# Minibinder variants against the arsenical resistance operon repressor

The target was the arsenical resistance operon repressor from Pseudomonadota.

Target sequence: MNEQAHAMTLLKDCIPIFTVLSDENRHLILKLLLENGAMRVNDITENLHLSRPAVSHHLKIMLGANAVSVEQIGKERFYSLAMKDEIEKMGELVALMKKYCPSNQK

Starting binder sequence: SKFGGVSREEMVEIASSQARMLRQAIRERGSESPELKARLEQALRRAESVIRRAETEPDDFLLWLAFLSAAGAFLFAMA

Predicted complex (target, then binder):
């Protein structure tokens, strides 16, 4: 697989994450998980100005995009940040973008 | 602080460059299709949000997330 095919795969893999990042409430959820580790929906809701159904809806979106993971421990579901590799991939994409932005844009 | 090796100042510089390119692309390509125009305009709004939030958002992680959203939208719209 050549570098061009890898770059296109990387970009395609990151598109769902870019969509997750379009909403400021999802930014706050990511920050909570970064700071506190694994959290239940009720724990997340207590820290936000959103209803529990709204928080649950955001988490479903984020789970589908692999921005978070979920683990069931007993009867409780715990959500955790899962974007570490995706953040690194995004850093690589940003580096590529800087390379392809003309240096004359000074 | 720095995220992905990009400072807050660099985030603003990159977002400003993206906004200029997107405005040009809207002028040149925006009539090609409503779908393309919508993608370009979405990307422009996100780049402008980074610039605006850099003045008011003290949390570097929140600004970094906004920046990533803008960068992704730019790449998707310009591809």
């Amino acid at each position: 697989m050549n570098e061009q095919a890898h770059a296109m795969t990387l970009l395609k893999d990151c598109i769902p994450i870019f969509t997750v990042l379009s909403d400021e409430n999802r930014h706050l959820i990511l920050k909570l998980l970064l700071e506190n580790g694994a959290m239940r929906v009720n724990d997340i809701t207590e820290n936000l100005h959103l209803s529990r159904p709204a928080v649950s809806h955001h988490l479903k979106i984020m789970l589908g995009a692999n921005a978070v993971s979920v683990e069931q421990i007993g009867k409780e579901r715990f959500y955790s940040l899962a974007m570490k590799d995706e953040i690194e991939k995004m850093g690589e994409l940003v580096a590529l973008m800087k390379k392809y932005c003309p240096s004359n844009q000074k | 602080s720095k995220f992905g090796g990009v400072s807050r100042e660099e985030m603003v510089e990159i977002a400003s460059s993206q906004a200029r390119m997107l405005r040009q692309a809207i002028r040149e390509r925006g009539s090609e299709s409503p779908e393309l125009k919508a993608r370009l305009e979405q990307a422009l709004r996100r780049a402008e949000s980074v610039i605006r939030r850099a003045e008011t958002e003290p949390d570097d992680f929140l600004l970094w997330l906004a920046f990533l959203s803008a960068a992704g939208a730019f790449l998707f719209a310009m591809a």

All structures and outcomes here were computed, and none was measured experimentally.

## Binder helices 3 and 1

For the binder mutation L65N, the predicted change in binding was a large decrease from the starting baseline. L65, on helix 3, had rested against target L21, H27 and L30, and the variant could not be placed reliably on the target. A polar amide probably suited this largely nonpolar patch poorly.

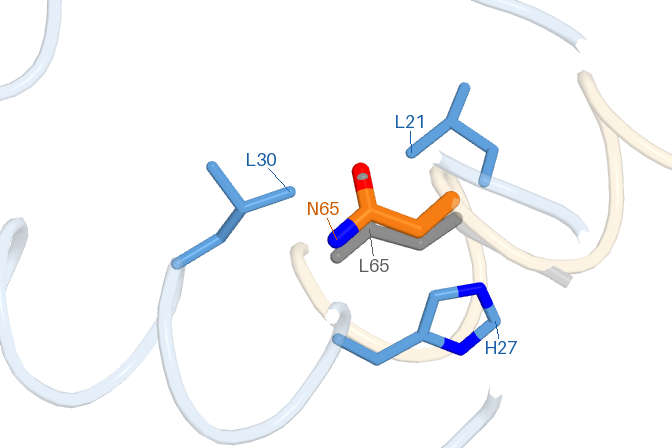
Binder L65N with target L21, H27 and L30, showing the old side chain in gray, the new in orange and target residues in blue. These views use one predicted model apiece and draw its polar contacts as dashes; the description keeps to bonds found in a majority of the models.

S17N was predicted to be neutral for binding relative to the baseline. The serine on helix 1 had no stable partner, whereas asparagine reached target N104. The added contact brought no evident benefit, and the mutation was not kept.

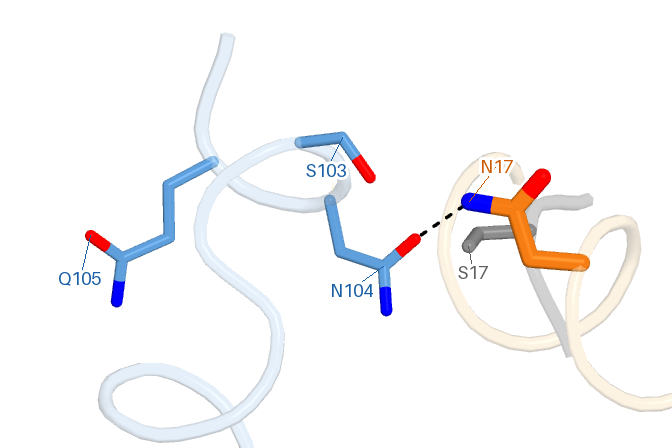
Binder S17N with target S103, N104 and Q105.

With F61Q+F74R, the binder's modelled hold on the target loosened greatly. On helix 3, F61 had lain against target L30, K31 and L34, while F74 only grazed target M97. The variant had no dependable bound arrangement. Losing the well-engaged F61 ring was a plausible cause, but the two mutations were not separated.

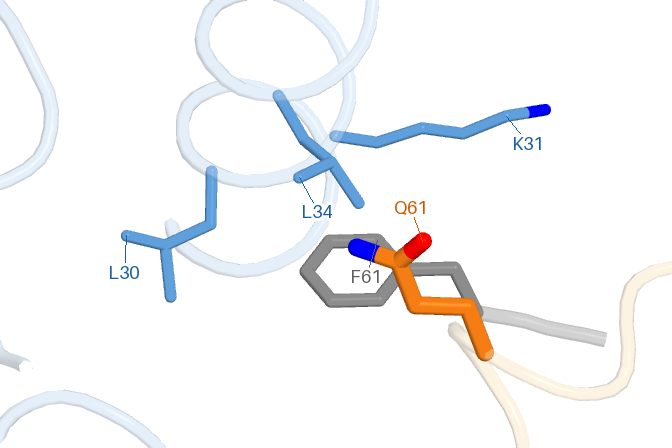
Binder F61Q with target L30, K31 and L34.

F76L reinforced the predicted interaction and entered the baseline. Near the end of helix 3, phenylalanine had only brushed target I15, whereas leucine settled against both L11 and I15. The smaller, flexible side chain apparently fitted this aliphatic surface better. A salt bridge also appeared between binder E10 and target K98 and may have contributed.

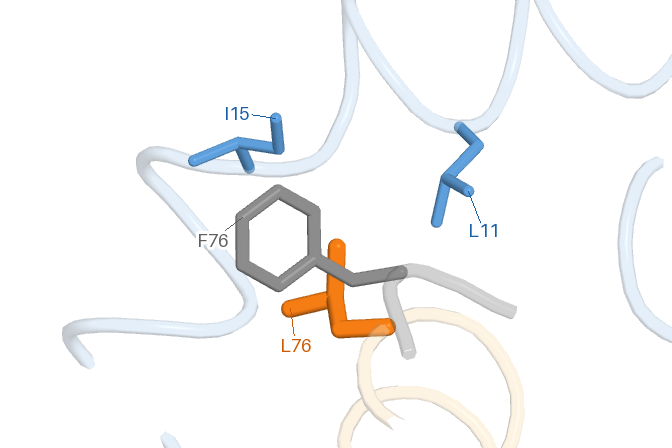
Binder F76L with target L11 and I15.

## The surface around target L21 and S22

The L65A variant, modelled with the target, appeared to be a weaker binder than the baseline. Alanine retained contact with target H27 but no longer reached L21 or L30. Together with L65N, this suggested that the position needed both nonpolar character and sufficient length.

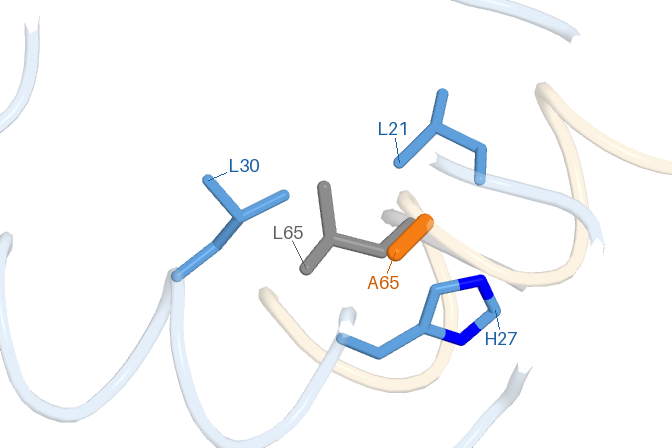
Binder L65A with target L21, H27 and L30.

The R46A+L65P variant, set against the baseline, was predicted to bind far more weakly. It removed the helix 2 arginine lying against target S22 along with the leucine facing L21, H27 and L30, and no reliable complex emerged. Proline lacks a backbone amide hydrogen and may have distorted helix 3, although its effect was not isolated.

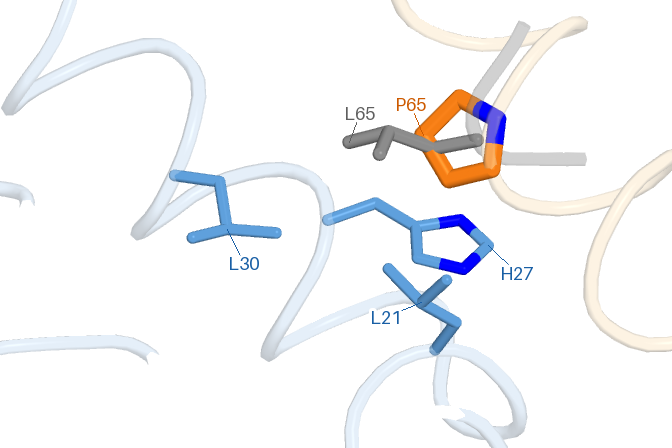
Binder L65P with target L21, H27 and L30.

For R46K, the computed change in binding was an increase, and the mutation was carried forward. Arginine had leaned on target S22, whereas lysine formed a hydrogen bond to that residue's backbone. The shorter side chain may have positioned its charged group better, outweighing the accompanying loss of contact between binder L65 and target L21.

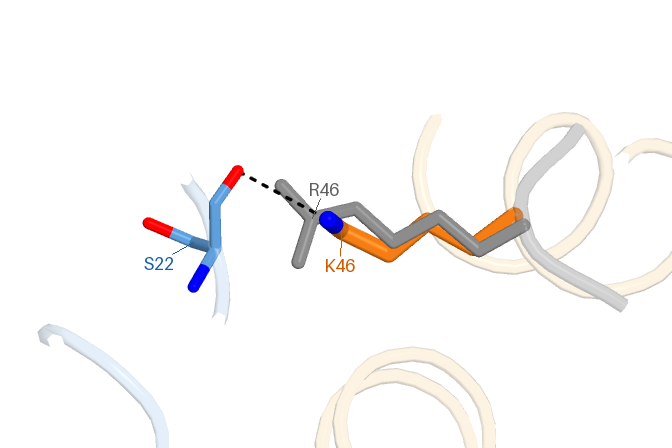
Binder R46K with target S22.

## Along helix 3

R20S+L76W was expected to be detrimental to binding relative to the baseline. Binder R20, on helix 1, had made only glancing contact with target S103, while L76 had engaged L11 and I15. Neither replacement found a steady partner. Tryptophan may have been too bulky, as phenylalanine seemed to be, but R20S could have shared responsibility.

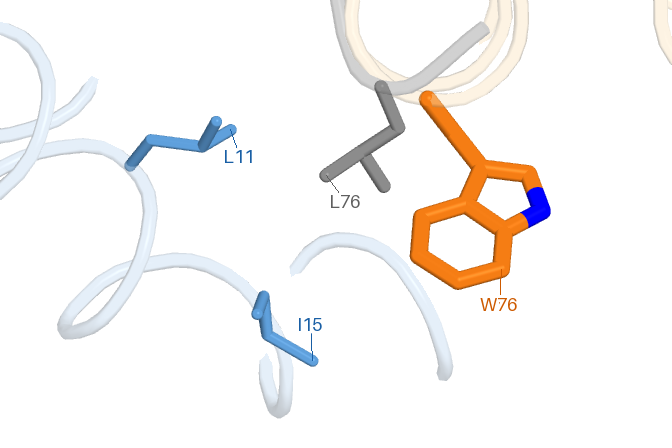
Binder L76W with target L11 and I15.

With L62N, the predicted hold on the target became much looser. Leucine had nestled among target H27, L28 and K31, and the variant's placement was uncertain. Asparagine was probably too polar to replace it against L28 and the hydrocarbon stem of K31.

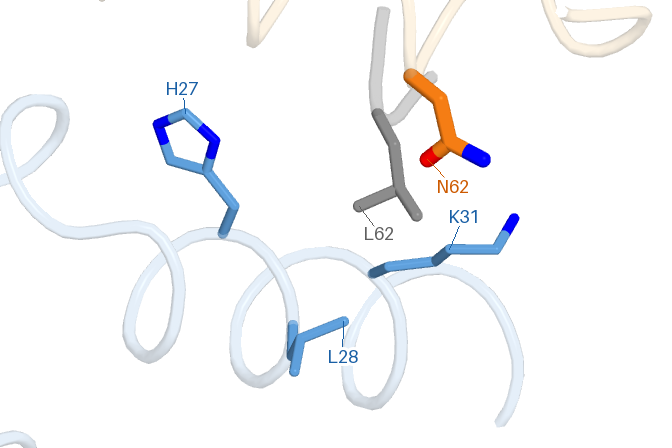
Binder L62N with target H27, L28 and K31.

Due to A66R+L76I, the modelled interaction was reinforced, and both mutations joined the baseline. Binder A66 had scarcely reached target H27, whereas arginine lay against target E24 and formed a salt bridge with it. Isoleucine touched target L11 and I15 more lightly than leucine had. The new charge pair offered a plausible explanation, but neither mutation was examined alone.

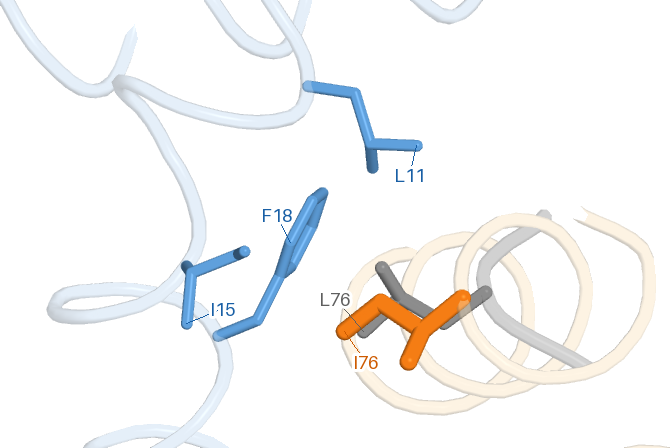
Binder L76I with target L11, I15 and F18.

Modelled in complex, the L62W variant seemed a far weaker binder than the baseline. Leucine's contacts with target H27, L28 and K31 gave way to a complex with no trustworthy arrangement. Given the L62N result, this site appeared to constrain size as well as polarity.

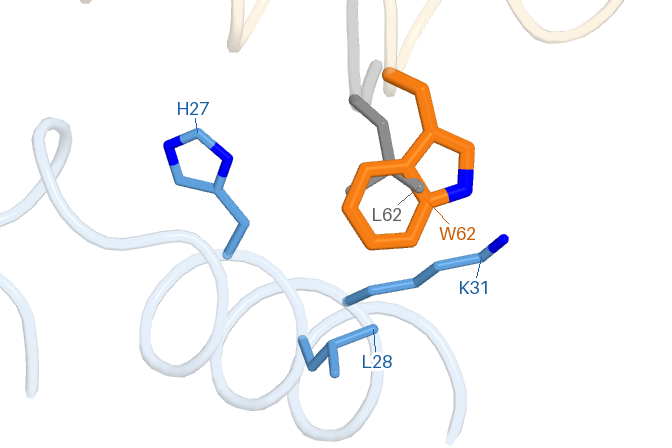
Binder L62W with target H27, L28 and K31.

Compared with the baseline, the G72I variant was a much weaker predicted binder. Glycine had just skimmed target F18, and isoleucine pressed against it. Binder K46 and A73 also gained contact with F18, and K46 gained a hydrogen bond to target S22. These additions did not explain the decline, although a branched side chain may have hindered the close approach of helix 3.

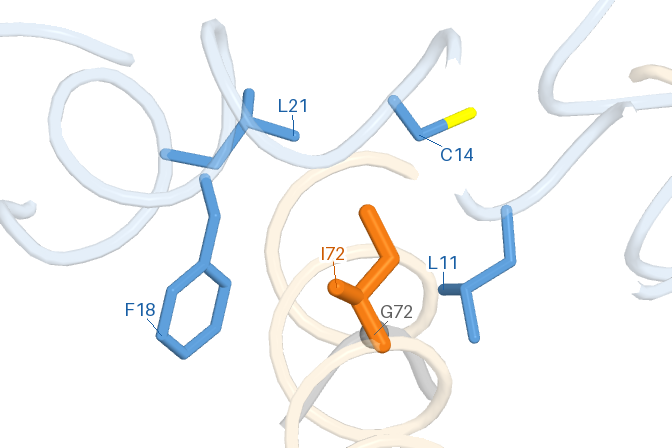
Binder G72I with target L11, C14, F18 and L21.

## Around target K98 and K31

For E10G, the predicted change in binding from the baseline was a decrease. The glutamate on helix 1 had formed a salt bridge with target K98, and glycine made no lasting contact. Loss of the charge pair was the simplest explanation, though glycine also tends to destabilize helices.

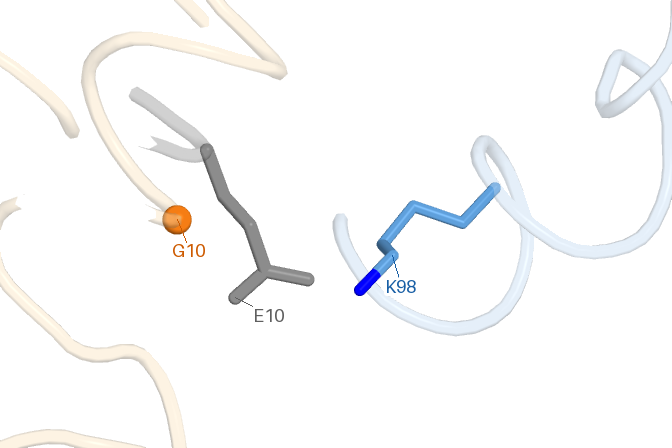
Binder E10G with target K98.

D59W was predicted to be strongly detrimental relative to the baseline. The aspartate, in the loop before helix 3, had sat against target K31 in a salt bridge, despite the like charge of target E35 nearby. Tryptophan had no consistent partner. Pairing with K31 apparently mattered more than any relief from repulsion.

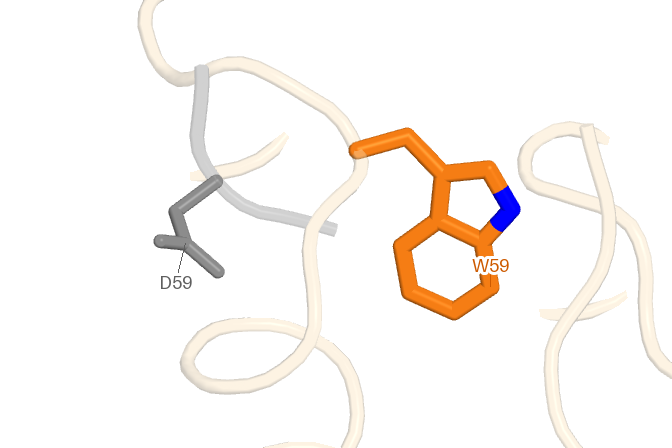
Binder D59W, with the old binder laid onto the new pose and no target residue close enough to be drawn.

V6L left the computed interaction essentially undisturbed and was not retained. The loop valine had lightly touched target V94, while leucine rested on K98. Elsewhere, binder R66 lost its close packing against target E24, so small gains and losses may have cancelled.

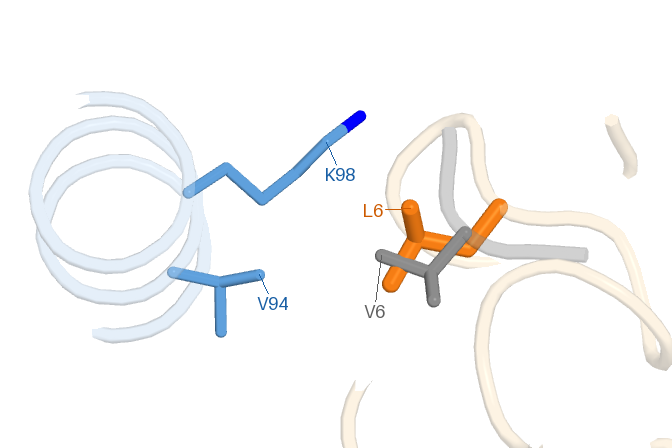
Binder V6L with target V94 and K98.

## The nonpolar face of helix 3

The L68F variant, modelled with the target, appeared to bind far more weakly than the baseline. Leucine had contacted target L21 and M90, and phenylalanine added F18 and V94. Binder W64 also gained contact with target M90, and binder L65 with target L21. The wider contacts did not account for the result, but the ring may have crowded a site suited to leucine.

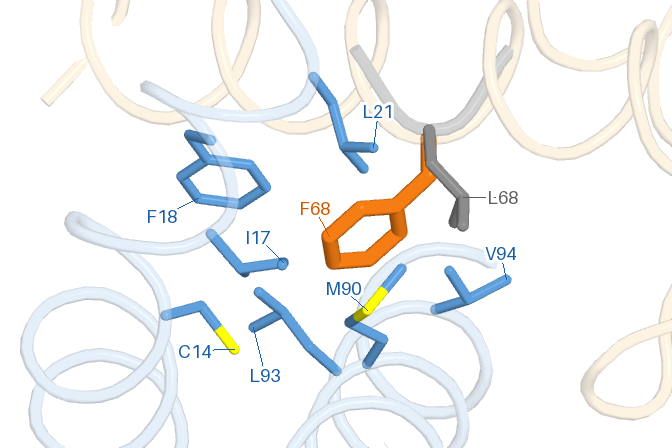
Binder L68F with target C14, I17, F18, L21, M90, L93 and V94.

The F61W variant, set against the baseline, was predicted to be a much weaker binder. Tryptophan met the same target residues as phenylalanine, L30, K31 and L34, so the contacts left the difference unexplained. The larger indole possibly fitted them less well.

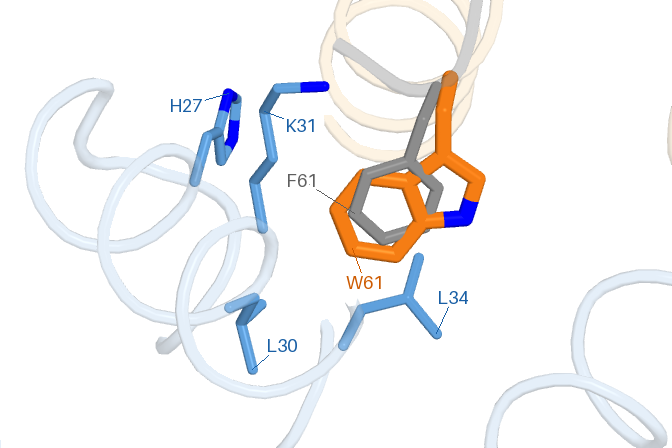
Binder F61W with target H27, L30, K31 and L34.

## The whole interface

The best design carried R46K+A66R+F76I relative to the start and was predicted to bind far better, with a confidently modelled interface.

Final binder sequence: SKFGGVSREEMVEIASSQARMLRQAIRERGSESPELKARLEQALRKAESVIRRAETEPDDFLLWLRFLSAAGAFLIAMA

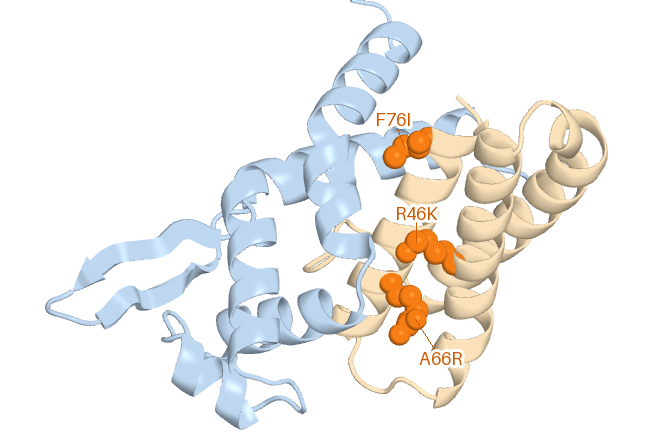
The final complex, with the target in pale blue, the binder in pale orange and the side chains that differ from the start as orange spheres.

The predictions favored a binder built around a closely fitted nonpolar face on helix 3: phenylalanine at 61 and leucines at 62, 65 and 68, together facing target L21, H27, L28, L30, K31, L34 and M90. Glycine was preferred to isoleucine at binder position 72, and position 76 appeared best served by a medium aliphatic side chain near target L11 and I15. Binder F67, A71 and L75 extended this face, and S69 hydrogen-bonded to the backbone of target L21, but these positions were not varied.

Around that face, the predictions favored acidic binder residues at 10 and 59 opposite target K98 and K31, and lysine at 46 for the backbone of target S22. Binder R66, favored in combination with I76, joined R53 in pairing with target E24. The changes to avoid were polar or shortened side chains on the nonpolar face, probably proline within helix 3, removal of the acidic partners, and extra bulk at binder positions 61, 62, 68 and 72, even where it added contacts.